Client: The target is a DUF2116 family Zn-ribbon domain-containing protein from Cytophagales: MEIEKPETKKCLHCAKPITGRLDKKYCNDYCRNSYNNQTKRAGDKQIQEVNSIIRKNRRILKTLCPAGKATVSKELLDSMEYNYRFFSGIYRSSAPSKLVYFICYDYAFSPLNEEGKNMALIVEKEDHFNDFFENPWSA

The starting nanobody is: EVQLVESGGGLVQPGGSLTLSCAASGFTFSDSLMAWYRQAPGKKRELVAFIDSDGRQNYMDSVKGRFTISRDNAKNSVYLQMNSLRAEDTAVYYCAAVDEDDDDFSWGQGTLVTVSS

Computed backbone of the complex, before any changes:
């Protein structure tokens, strides 16, 4: 399987414009070595896999929440293969509702129960999340 | 460059039907989730329906049983068949593409559907 070459004259590692010969793929040996090392490390594969899961979760939330707030069924999230095991953060609201948000970068969901049905409140993270810090050492 | 072009909007009476089309280019269409959104005057944009790369369809409750989403990978097109139209379906309808390798959604320009007597 061939790796698709860039259509433009840009470094494969840093994406900066390349000056010189038209067949040049990297700015220098440093960029070439960095690109190869980054893509071949086994330990980095585990990290990239988890990041990929959280990115997929974020995309699912974004698809379901085009205007910053939406309520959907858990069944719908399940059908899109949302992975509840991974998130980038947790925020526990101090509001009377005591909602808990599971964050995937700039989106989050909060589990709800509405008339015996498992639902999810999806929100886009905004500036009001500035209090979003869960100090692990405080109660 | 991703391009999405909606067509098929117009004025229709309650109970009527319309078919919206979206022609796509600039990405691997067969690998993408395709969706229709709508935005009514003074309202927030909302999801209407989506169809994944395997052809699995999902609908919001407000349109279930009345709307059908479909795709034609040979023509790089997604469709929304709208039946039993109601006044509350009046909105600008947007086609969107979601690629697993792209964190940003791509949007079309929208097509207006007006349901009025």
């Amino acid at each position: 399987m061939e790796i698709e070459k860039p259509e433009t004259k840009k470094c494969l590692h840093c994406a900066k414009p390349i000056t010189g010969r038209l067949d040049k793929k990297y700015c220098n040996d440093y960029c070439r070595n960095s690109y190869n090392n980054q893509t071949k490390r086994a330990g980095d594969k585990q990290i990239q896999e988890v990041n990929s899961i959280i990115r997929k979760n974020r995309r699912i939330l974004k698809t379901l929440c085009p205007a910053g707030k939406a309520t959907v069924s858990k069944e719908l999230l399940d059908s899109m293969e949302y992975n509840y095991r991974f998130f980038s953060g947790i925020y526990r609201s101090s509001a009377p509702s005591k909602l808990v948000y599971f964050i995937c970068y700039d989106y989050a969901f909060s589990p709800l129960n509405e008339e015996g049905k498992n639902m999810a409140l999806i929100v886009e993270k905004e500036d009001h999340f500035n209090d979003f810090f869960e100090n692990p050492w405080s109660a | 460059e991703v391009q999405l072009v909606e067509s098929g909007g117009g004025l229709v009476q309650p109970g009527g039907s319309l078919t919206l089309s979206c022609a796509a280019s600039g990405f691997t269409f067969s690998d993408s989730l395709m969706a229709w959104y709508r935005q009514a005057p003074g309202k927030k944009r909302e999801l209407v329906a989506f169809i994944d790369s395997d052809g699995r369809q999902n609908y919001m409750d407000s349109v279930k049983g009345r709307f059908t989403i479909s795709r034609d990978n040979a023509k790089n097109s997604v469709y929304l068949q709208m039946n039993s139209l109601r006044a509350e379906d009046t909105a600008v309808y947007y086609c969107a593409a979601v690629d697993e390798d792209d964190d940003d959604f791509s949007w079309g320009q929208g097509t207006l559907v007006t349901v009025s007597s």

Consultant: All structures and binding outcomes here are computed predictions, with no measurements behind them.

Client: How is the thermodynamic favourability of binding affected by S30→T in the binder's CDR1?

Consultant: The starting design has no reliable pose, so S30 has no assignable partners. Predicted favourability is essentially unaffected. The pose stays uncertain with threonine, and the parent sequence is retained.

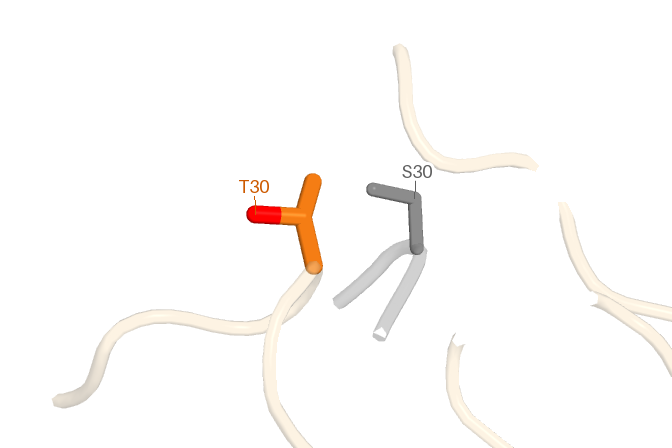
S30→T, with no target residue near enough to draw; close-ups show old side chains gray, new ones orange and target residues blue. In every panel, a dashed line is a polar contact in that particular model; the text follows the consensus of the predictions, so the two can differ.

Client: Does E100→Y/F105→H in CDR3 make this a weaker binder?

Consultant: Neither original residue can be placed against the target. Yes, it is predicted to be weaker, so both replacements are dropped. This candidate also lacks a dependable pose, leaving no contacts to explain why.

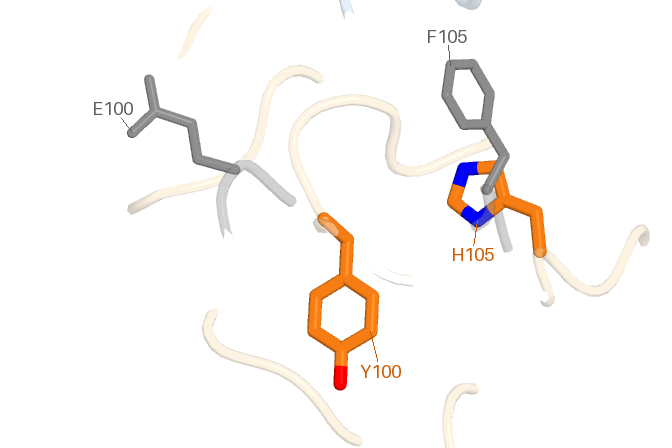
E100→Y/F105→H, with the old binder overlaid on the new pose and no target residue within drawing range.

Client: What would you expect from S32→N/N58→S, in CDR1 and CDR2?

Consultant: Again, the old residues have no defined partners. Expect much stronger binding; this becomes the parent sequence. A credible pose emerges, with binder S58 hydrogen-bonding to the backbone and side chain of target S79, in a helix. Binder N32 makes no lasting contact, so the smaller residue at 58 is the likelier cause, though neither replacement is isolated.

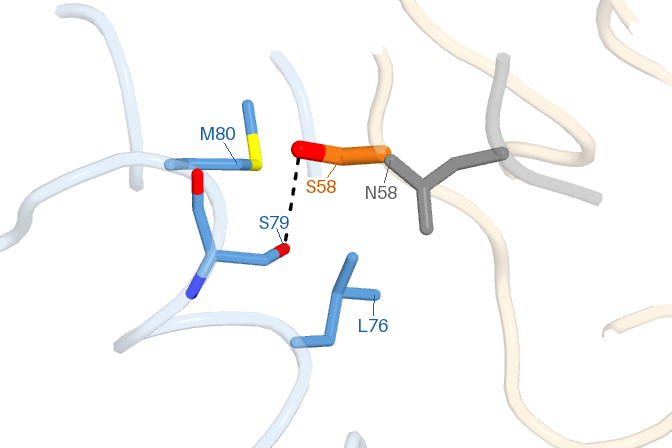
N58→S beside target L76, S79 and M80.

Client: How does binding favourability respond to S58→R/D101→N?

Consultant: Binder S58 hydrogen-bonds to target S79, and D101 in CDR3 has a backbone hydrogen bond with target R55. Predicted favourability goes down, so the parent sequence stands. Those bonds survive, and binder D103 gains a salt bridge to target R55. However, binder R56 stops packing against target E81, and binder D61 loses its hydrogen bond to target S73. The bulky arginine, now pressed against S79, may displace its neighbours.

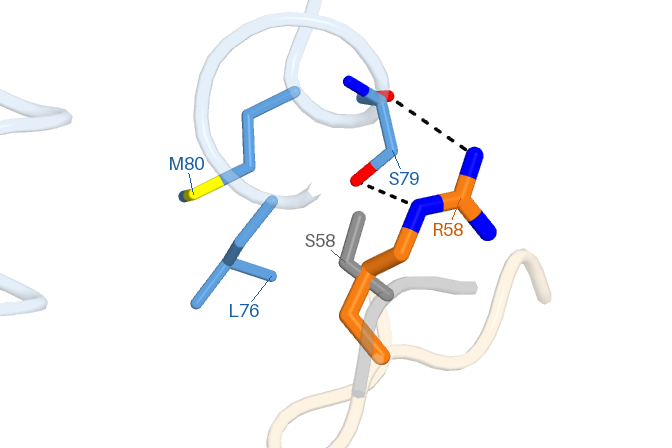
S58→R near target L76, S79 and M80.

Client: Does D102→T in CDR3 weaken binding?

Consultant: Binder D102 only grazes target K62. No, modelled binding is stronger, and the replacement is kept. T102 brushes target R55, while binder D103 gains a salt bridge to that arginine. Removing a charge from this acidic loop may help its neighbour settle into place.

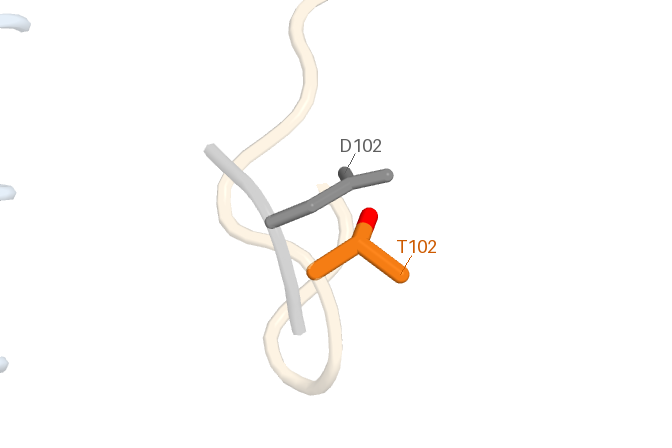
D102→T, with no target residue close enough to show.

Client: What should I expect with Q57→T/S58→G in CDR2?

Consultant: Binder Q57 has no stable partner, while S58 hydrogen-bonds to target S79. Expect stronger binding, probably; both replacements carry forward. The hydrogen bonds disappear, leaving T57 skimming target S79 and G58 skimming target L76 and S79. Binder F50 now rests against those two residues, and binder M60 against target V72, while binder Y37, L47 and F50 stop packing against target T63. Glycine may allow a shift whose hydrophobic packing outweighs the lost bonds.

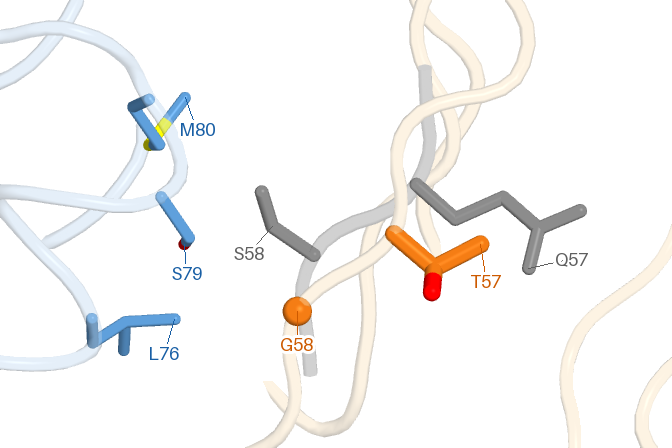
Q57→T/S58→G facing target L76, S79 and M80.

Client: How is favourability affected by D101→K?

Consultant: Binder D101 now only brushes target R55. Computed favourability is about the same, so the parent sequence stays. K101 has a backbone hydrogen bond with R55, which binder D103 also leans against. Tolerance of a charge reversal suggests this side chain matters little.

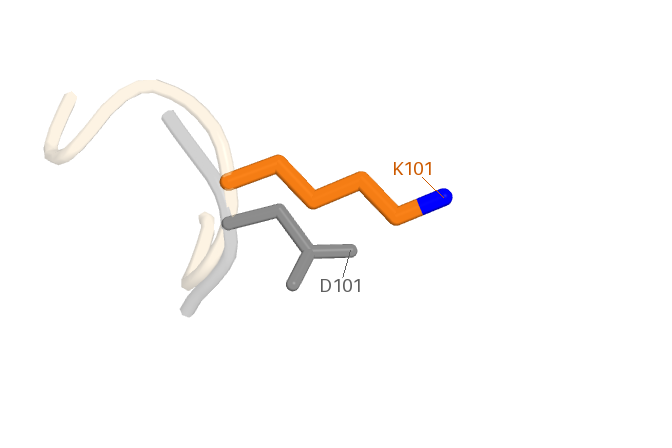
D101→K, with no target residue in drawing range.

Client: Does D104→E in CDR3 make the binder weaker?

Consultant: D104 has no persistent target contact. No, predicted binding is roughly unchanged, and aspartate stays. Binder D103 gains packing against target R55, but the longer glutamate still finds no partner, which may explain the indifference.

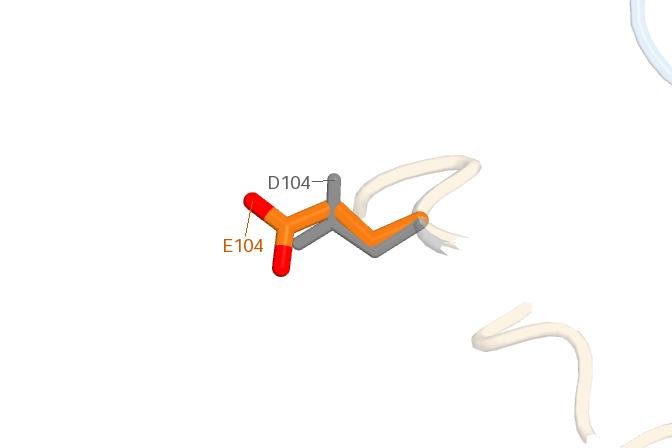
D104→E, with no target residue near enough to appear.

Client: What would you expect from D52→N/F105→T?

Consultant: Binder D52, in CDR2, has no regular partner; F105 lies against target K62 and T63. Expect roughly unchanged binding, with neither replacement kept. Neither new residue holds a contact, but binder D103 gains a backbone hydrogen bond with K62, perhaps offsetting the lost ring.

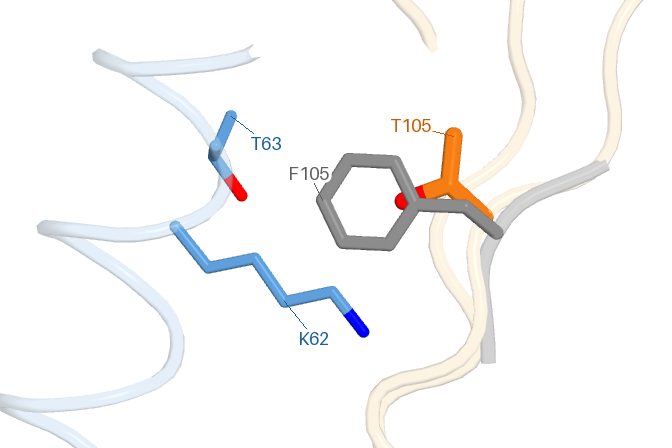
F105→T beside target K62 and T63.

Client: What does T28→I/D101→K do to favourability?

Consultant: Binder T28, in CDR1, makes no sustained contact, and D101 grazes target R55. Predicted favourability hardly moves, leaving the parent sequence in place. I28 and K101 are similarly peripheral, which probably explains it, although binder D103 adds packing against R55.

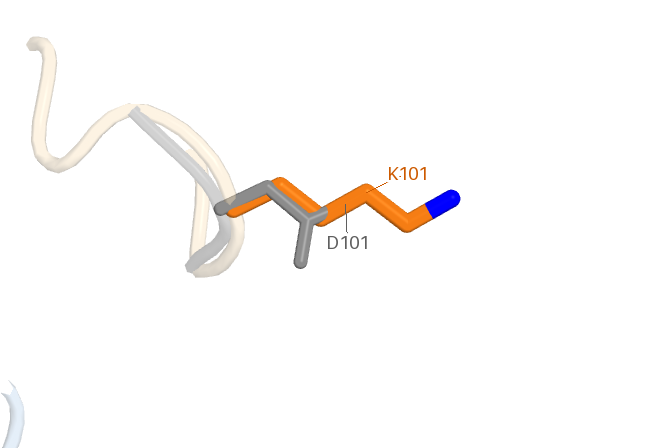
D101→K, without any target residue close enough to draw.

Client: Does G58→Q/E100→D weaken the binder?

Consultant: Binder G58 lightly touches target L76 and S79; E100 lies along target R59 and shares a backbone hydrogen bond with it. Yes, predicted binding is far weaker, and the candidate is discarded. Q58 packs against and hydrogen-bonds to S79, while binder D100, D103 and D104 gain salt bridges to target R59, R58 and K62, respectively. Yet binder F50 loses target L76 and S79, and binder M60 loses target V72. Glutamine plausibly wedges that patch apart, though D100 may share the blame.

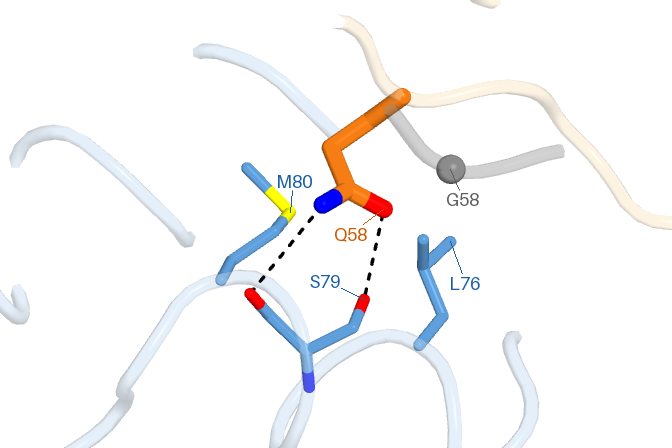
G58→Q next to target L76, S79 and M80.

Client: What would you anticipate from F50→L/D103→E?

Consultant: Binder F50, in CDR2, covers target L76, S79 and M80. Binder D103 forms salt bridges with target R55 and R59 and rests against the latter. Expect weaker binding, likely, so neither is adopted. L50 reaches only M80, and binder R45 loses its packing against target P66. E103 still rests against R59 but bridges target R55 and R58, adding a backbone hydrogen bond with target K62. Leucine's smaller surface may be the cost, but the effects cannot be separated.

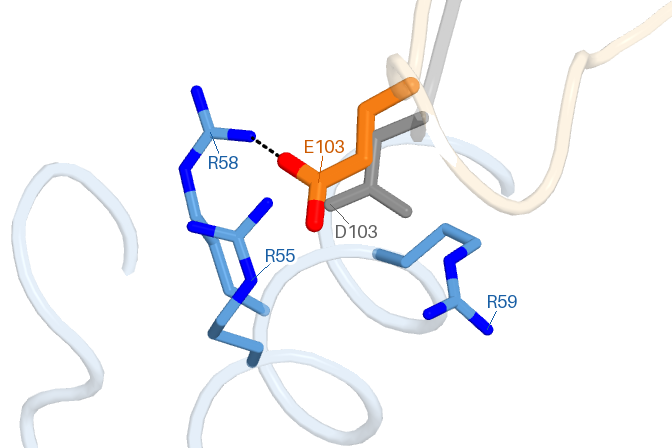
D103→E among target R55, R58 and R59.

Client: How does favourability change with R56→V/D103→P?

Consultant: Binder R56, in CDR2, packs against target E81 and pairs with its charge; D103 bridges target R55 and R59. Computed favourability drops sharply, and the parent sequence remains. V56 merely grazes target S79, and P103 target K62. Binder V98 moves from R59 to target K62 and T63, and binder D99 gains a backbone hydrogen bond with K62. Binder R45 and F50 lose packing against target P66 and S79, respectively. Removing both charged anchors probably hurts, and proline may also reshape the loop.

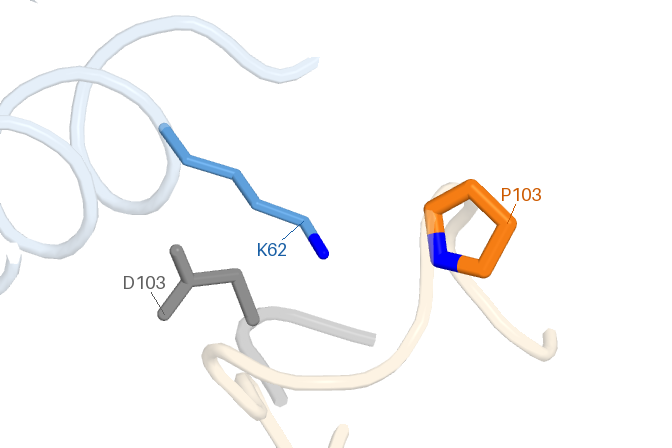
D103→P near target K62, with the old binder overlaid on the new pose.

Client: Does T57→Y/D101→E make it a weaker binder?

Consultant: Binder T57 and D101 only skim target S79 and R55, respectively. No, modelled binding is about the same, and neither carries forward. The larger side chains make the same faint contacts, apparently adding little useful surface.

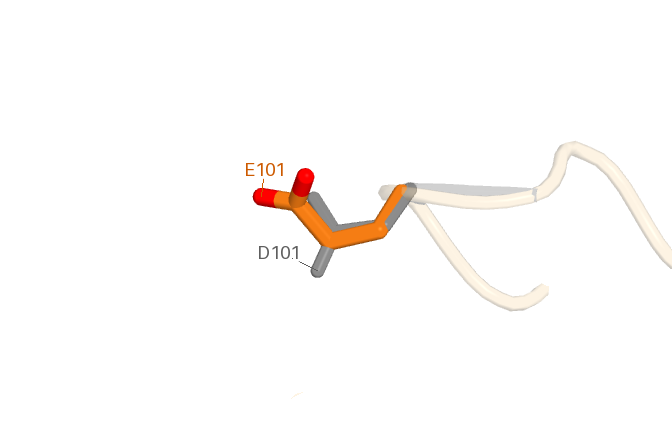
D101→E, with no target residue near enough to include.

Client: What would you expect from F105→T alone?

Consultant: Binder F105 sits against target K62 and T63. Expect roughly unchanged binding, so phenylalanine stays. T105 just brushes K62, suggesting the ring's packing is dispensable.

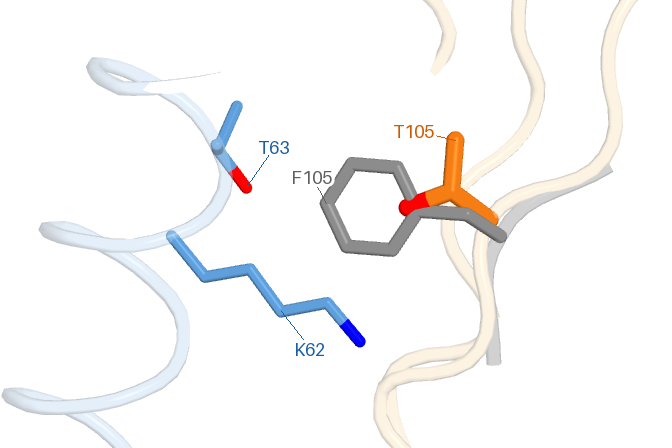
F105→T alongside target K62 and T63.

Client: Which design is best overall?

Consultant: The one carrying S32→N/Q57→T/N58→G/D102→T, with a confidently modelled interface and far stronger predicted binding than the start: EVQLVESGGGLVQPGGSLTLSCAASGFTFSDNLMAWYRQAPGKKRELVAFIDSDGRTGYMDSVKGRFTISRDNAKNSVYLQMNSLRAEDTAVYYCAAVDEDTDDFSWGQGTLVTVSS

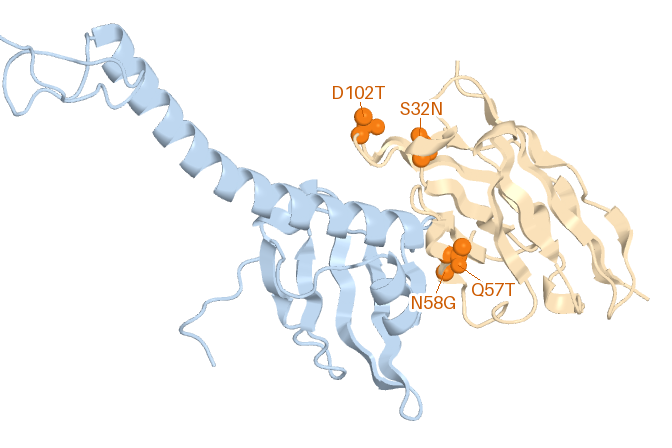
The final complex, target pale blue and binder pale orange, with side chains that differ from the start as orange spheres.

Client: What does this target want from a binder?

Consultant: The predictions favour an aromatic binder F50 over target L76, S79 and M80, with glycine at binder position 58 apparently making room. They also favour complementary charges: binder D103 against target R55 and R59, helped by neutral T102 beside it, and binder R56 against target E81. Of these preferences, only T102 rests on an isolated replacement.

Binder V98 and E100 also rest against target R59. The binder's framework contributes too: Y37 and R45 meet target P66, M60 meets target V72, and D61 and K64 form salt bridges with target K117 and E75. Binder positions 101, 104 and 105 tolerate the single replacements tried.

The predictions argue against bulk at binder position 58, shrinking F50, or removing the charges at 56 and 103 together. Above all, they favour preserving the hydrophobic patch, whose loss extra salt bridges do not appear to repay.